The target is a tail assembly chaperone, a kind of protein that helps bacteriophages build their tails. Its sequence is: MKLDDIRAAAEAKYGSLDIEVGDKTVRLLNALRLPKAKRDQIAALQDSLKAEGADQEEIMRELIRVAADTKAGGDLLVKAIGDDLTVMAEVLAEYGKRTQVGEASA

The site is a largely helical surface, with aliphatic side chains, a methionine and a tyrosine forming a hydrophobic patch among polar and charged residues. The starting binder is a helical minibinder of 66 residues: SREAVRLAEQALAAPDVDEQDRLARQAAELLAKMPPGSPGYPFVVLAVVISLPMVAIRLAERRNNQ

Its third helix supplies most of the interface. Along it, V45, L46, V49 and I50 rest on target residues including L45, L49, I59, M60, L63, L92 and Y95, while P53, M54 and I57 continue toward target A31, I42 and R39. From the other helices, binder L12 lies against target L49 and K50, and binder Q20 hydrogen bonds to target Q46. All the structures and binding outcomes described here are computed predictions, not measurements. Each candidate is made from, and compared with, the incumbent, the best design up to that point.

The first candidate, A60Y, leaves predicted binding about the same. Binder A60, near the end of the third helix, has no consistent contact with the target, whereas the tyrosine reaches target L32. Covering that leucine brings no evident return, and the starting design remains the incumbent.

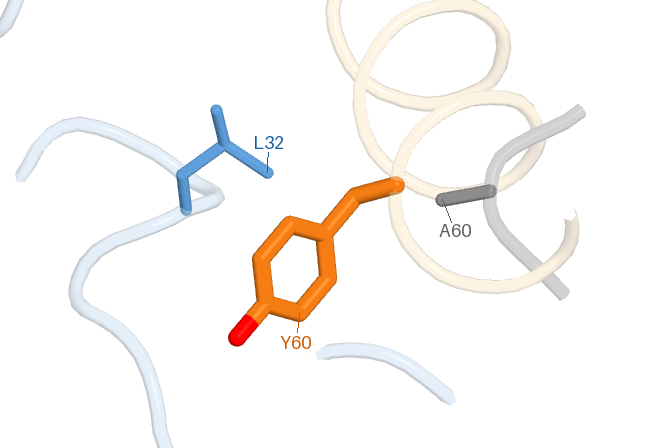
A60Y beside target L32, with the old side chain in gray, the new one in orange and the target's residues in blue. Throughout, dashed lines are the polar contacts of just the one model drawn; the description keeps to bonds found in a majority of the models.

L12F is a poorer predicted binder. In the first helix, the leucine touches target L49 and K50; the phenylalanine keeps K50 but trades L49 for Q46. The hydrogen bond from binder Q20 to target Q46 disappears, binder V49 shifts from target L63 and Y95 to L92, and binder D21 comes near the like charge of target E103. The larger ring seems to disturb how the whole binder sits, so L12 stays.

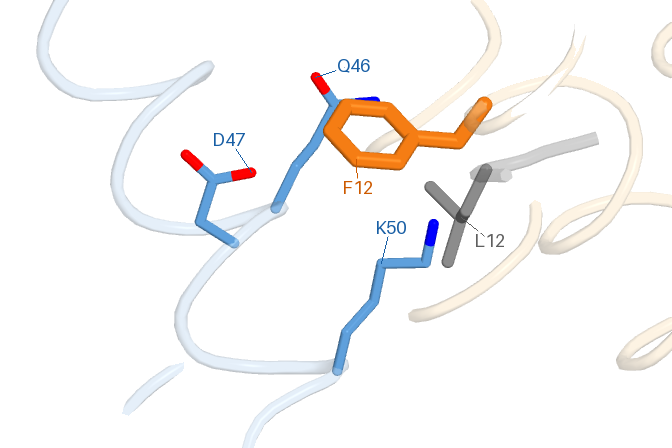
L12F with target Q46, D47 and K50, the old binder superposed on the new pose.

With L52F, the modelled interaction is essentially unchanged. Both side chains lean from the third helix onto Q100 in a target loop, and binder L12 picks up a contact with target Q46. A polar loop residue presumably offers an aromatic ring little more than it offers leucine, and the substitution is not kept.

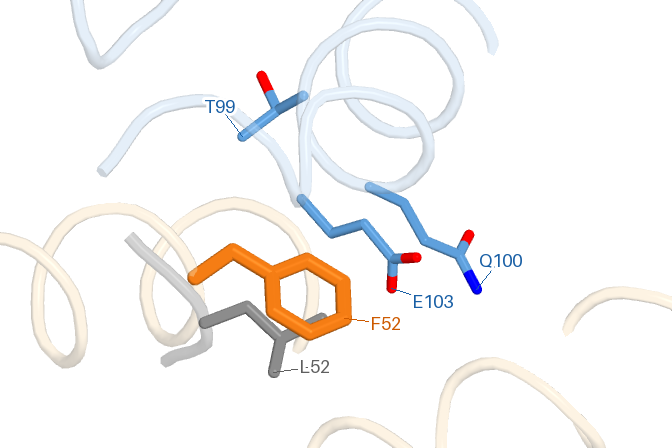
L52F next to target T99, Q100 and E103.

M54H is predicted to weaken binding. The methionine spans target I42, A43 and Q46. Histidine keeps A43 and hydrogen bonds to Q46, but it lets go of I42, and binder Q20 loses its own bond to Q46. The likely cost is hydrophobic packing given up for what amounts to an exchange of hydrogen bonds. M54 is retained.

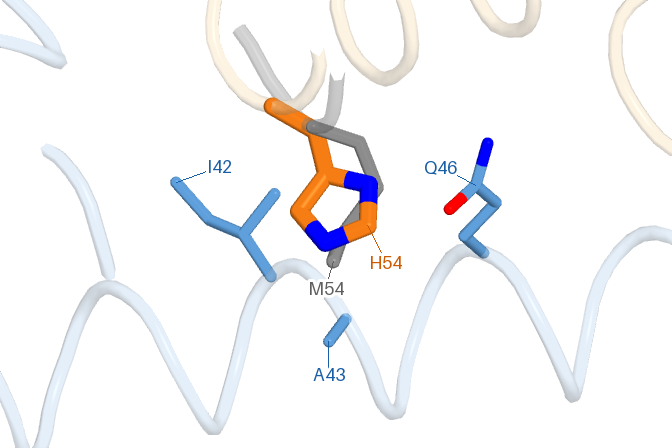
M54H facing target I42, A43 and Q46.

Predicted binding holds level with L46I. In the middle of the interface, either isomer contacts target L49, Q56, I59 and M60. The neighbours adjust, with binder V45 moving from target L92 and A93 to M60 and A89, and binder V49 leaving target L63. These shifts apparently balance, and the incumbent stands.

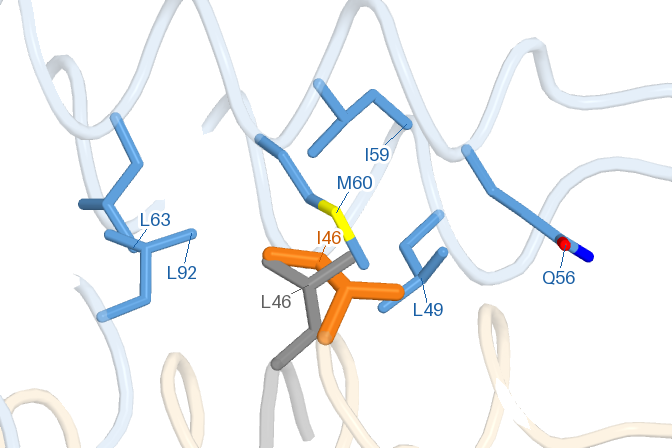
L46I among target L49, Q56, I59, M60, L63 and L92.

D21K, a charge reversal in the second helix, makes no appreciable difference to predicted binding. The aspartate has no regular partner on the target, and the lysine only grazes the terminal A106. Charge seems to matter little at so peripheral a position, and D21 stays.

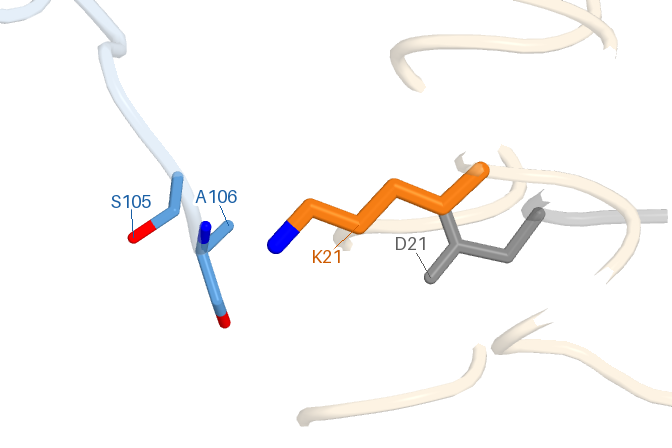
D21K near target S105 and A106.

With L52G, the modelled interaction gets stronger. The leucine's contact with target Q100 is gone, the glycine merely brushes V101, and binder L12 adds target Q46. These contacts do not explain the gain, since the same L12 contact appears with L52F to no effect. Removing the side chain may give the target loop room, although glycine usually costs a helix some stability. L52G becomes the incumbent.

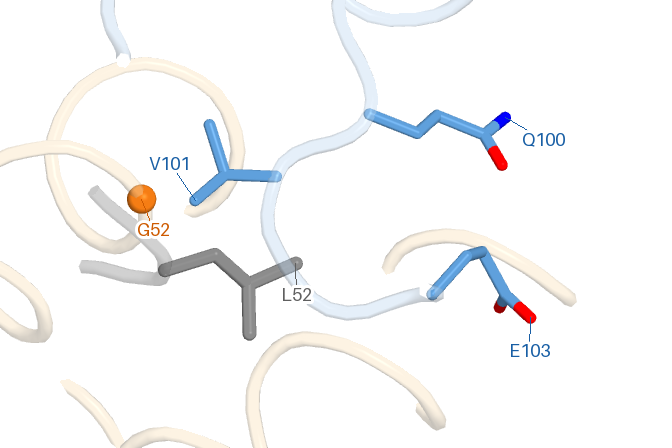
L52G alongside target Q100, V101 and E103.

Adding A60E gives a better predicted binder. Neither alanine nor glutamate holds a persistent target contact in this comparison, so the reason is uncertain. Target R39 is in the vicinity and a longer-range attraction is plausible, but no salt bridge is seen. The incumbent is now L52G+A60E.

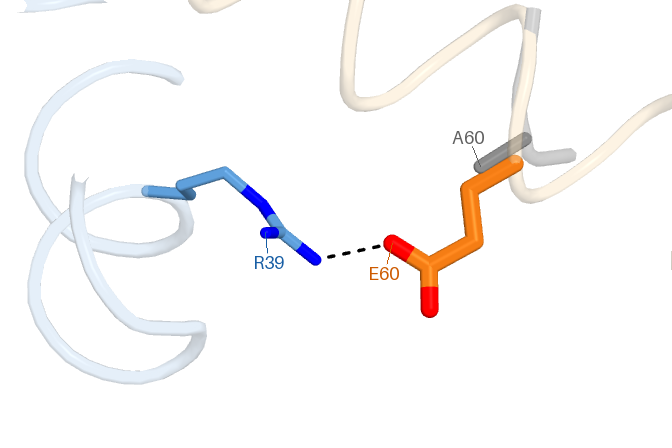
A60E shown with target R39.

P53M is predicted to stabilize the complex. In the incumbent, the proline touches target A31 and I42; methionine keeps both and extends to L63 and Y95. Its long, flexible side chain appears to fill a hydrophobic recess, and replacing proline also restores a backbone amide within the helix. Elsewhere, binder Y41 gains a hydrogen bond to target E90, V49 gains a backbone hydrogen bond to target Q100, and I50 reaches target L63. Binder L12 and M54 lose touch with target Q46, as does binder P36 with target E90. L52G+P53M+A60E is carried forward.

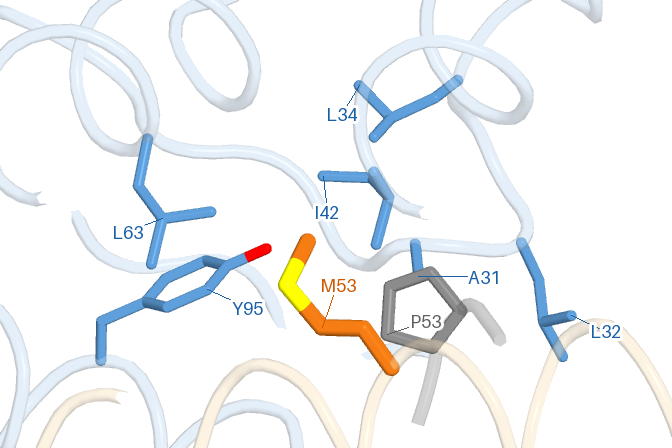
P53M among target A31, L32, L34, I42, L63 and Y95.

I50L is neither a better nor a poorer predicted binder. Leucine preserves the contacts with target L45 and L63 and exchanges Q46 for L49. Binder L12 and P36 recover their lost contacts, but the backbone hydrogen bond to target Q100 goes, and binder R63 approaches the like charge of target K13. Either aliphatic shape seems acceptable here, and I50 stays.

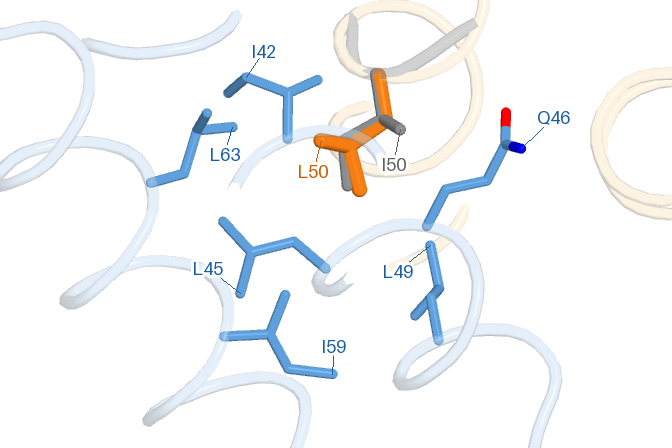
I50L with target I42, L45, Q46, L49, I59 and L63.

A56S has no clear effect on the modelled interaction. Serine sits against target L32 just as alanine now does, and its hydroxyl finds no hydrogen bond across the interface. The incumbent keeps its alanine.

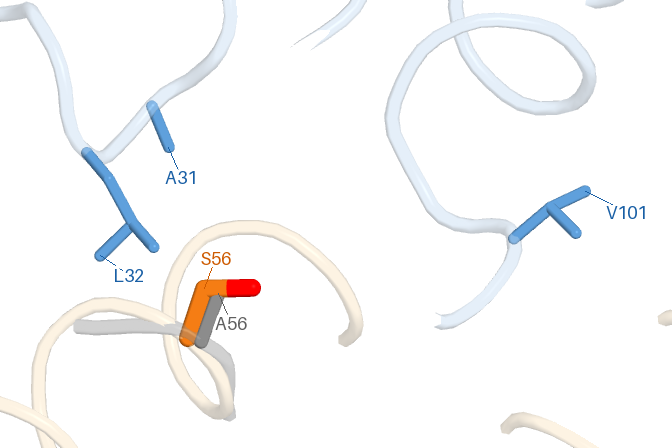
A56S beside target A31, L32 and V101.

Predicted binding is much the same with I57L. Both isomers lie against target A31 and R39, probably using the aliphatic stretch of the arginine, and binder P36 regains target E90. Where the side chain branches seems unimportant at this end of the site, and the substitution is not carried forward.

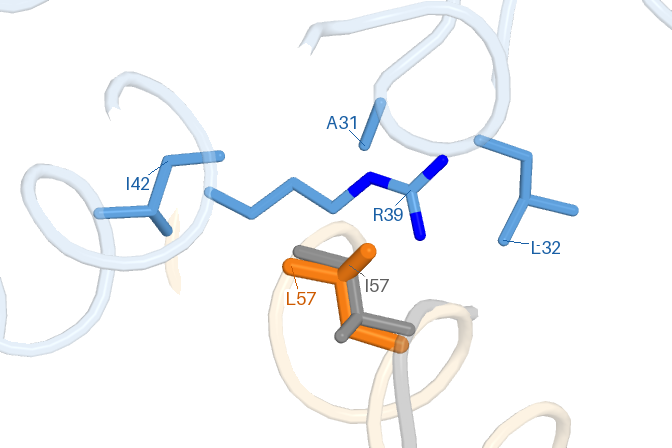
I57L against target A31, L32, R39 and I42.

With M53T, predicted binding is weaker. Threonine holds target A31 and I42 but falls short of L63 and Y95, just as proline does. Because threonine has a backbone amide too, this suggests that methionine's advantage comes at least partly from its reach, beyond any relief from removing proline. M53 remains.

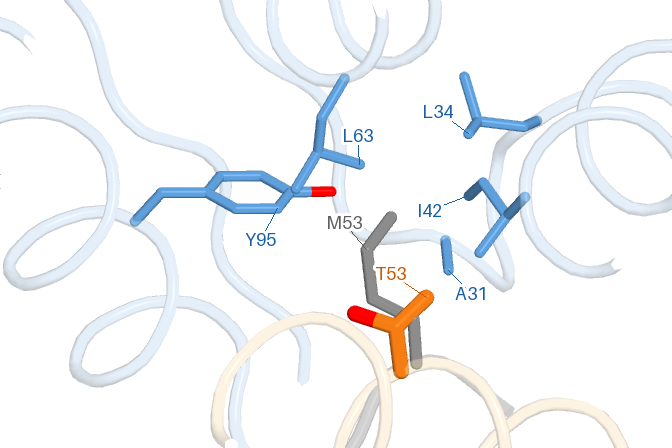
M53T among target A31, L34, I42, L63 and Y95.

A56Q leaves the predicted stability of the complex about where it is. Glutamine maintains the contact with target L32 and adds a hydrogen bond to the backbone of target T99. At the rim, such a bond may only repay the cost of displacing water and fixing a flexible side chain. Alanine again stays.

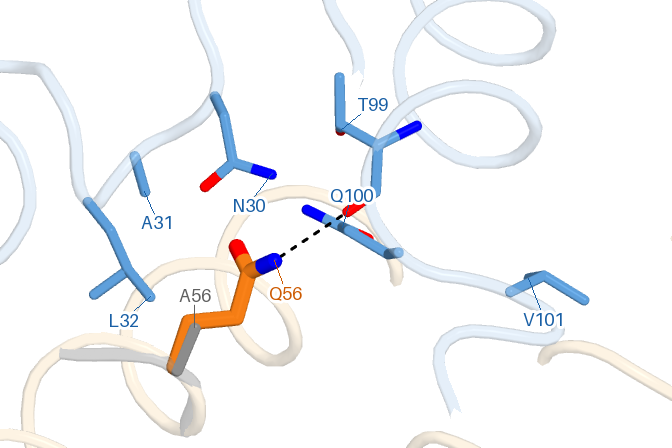
A56Q with target N30, A31, L32, T99, Q100 and V101.

G52L, which restores the original leucine, is a comparable predicted binder to the incumbent. Glycine only skims target Q100, while leucine rests against it, and binder V49 loses both its contact with target L63 and its backbone hydrogen bond to Q100. Glycine's earlier advantage is not evident with M53 and E60 present, so it may depend on the surrounding sequence. G52 is kept.

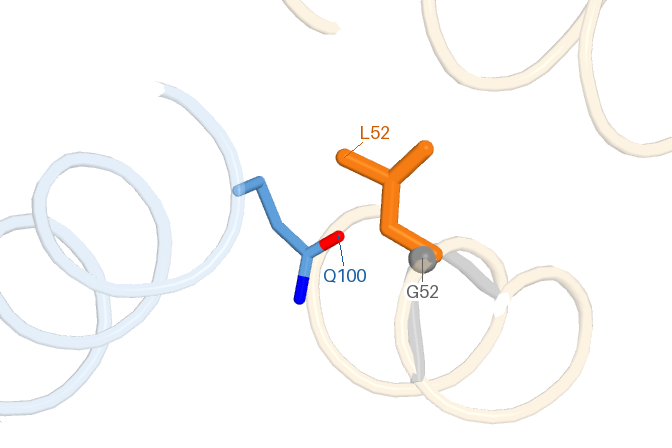
G52L next to target Q100.

M54N produces no real change in predicted binding. Methionine now contacts target I42 and A43; asparagine keeps I42, gives up A43 and hydrogen bonds to Q46. Binder L12 also gains a backbone hydrogen bond with target Q46. Unlike histidine, asparagine costs neither the I42 contact nor the bond from binder Q20, which may explain why it is tolerated, though the two are tested on different incumbents. M54 stays.

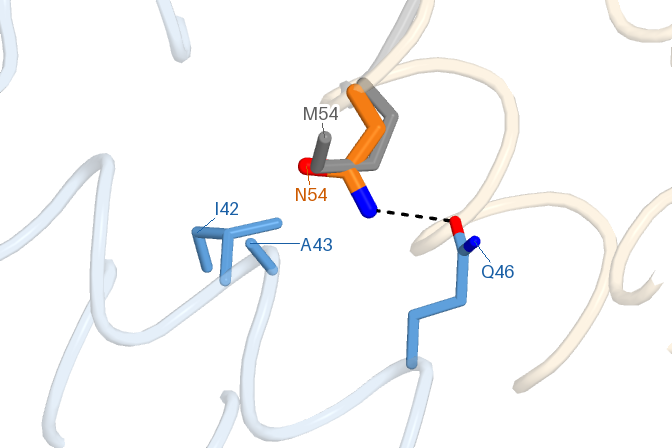
M54N facing target I42, A43 and Q46.

The best design overall is L52G+P53M+A60E, a far better predicted binder than the start, with a confidently modelled interface: SREAVRLAEQALAAPDVDEQDRLARQAAELLAKMPPGSPGYPFVVLAVVISGMMVAIRLEERRNNQ

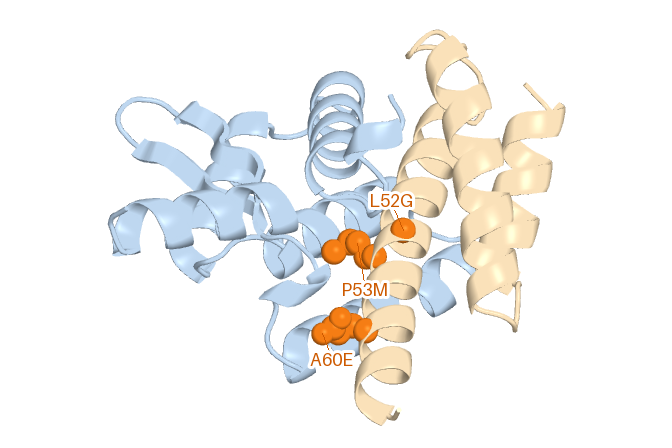
The whole final complex, with the target in pale blue, the binder in pale orange and the substitutions L52G, P53M and A60E as orange spheres.

Against this target, the predictions favor a helix with a continuous hydrophobic face, carried by binder V45, L46, V49, I50, M53, M54 and I57. Position 53 does best with a long, flexible nonpolar side chain that reaches past target A31 and I42 to L63 and Y95. Leucine and isoleucine serve about equally at binder positions 46, 50 and 57, and position 54 accepts methionine or asparagine, both of which keep contact with target I42. Around this core, hydrogen bonds join binder Q20 to target Q46 and binder Y41 to target E90.

At the rim, the predictions favor glutamate at binder position 60 and, less consistently, glycine at 52, for reasons the contacts leave open, while 56 takes alanine, serine or glutamine alike. They give no reward for aromatic bulk at 52 or 60. The choices they disfavor are proline or threonine at 53, and phenylalanine at 12 or histidine at 54, the last two each accompanied by loss of the hydrogen bond between binder Q20 and target Q46.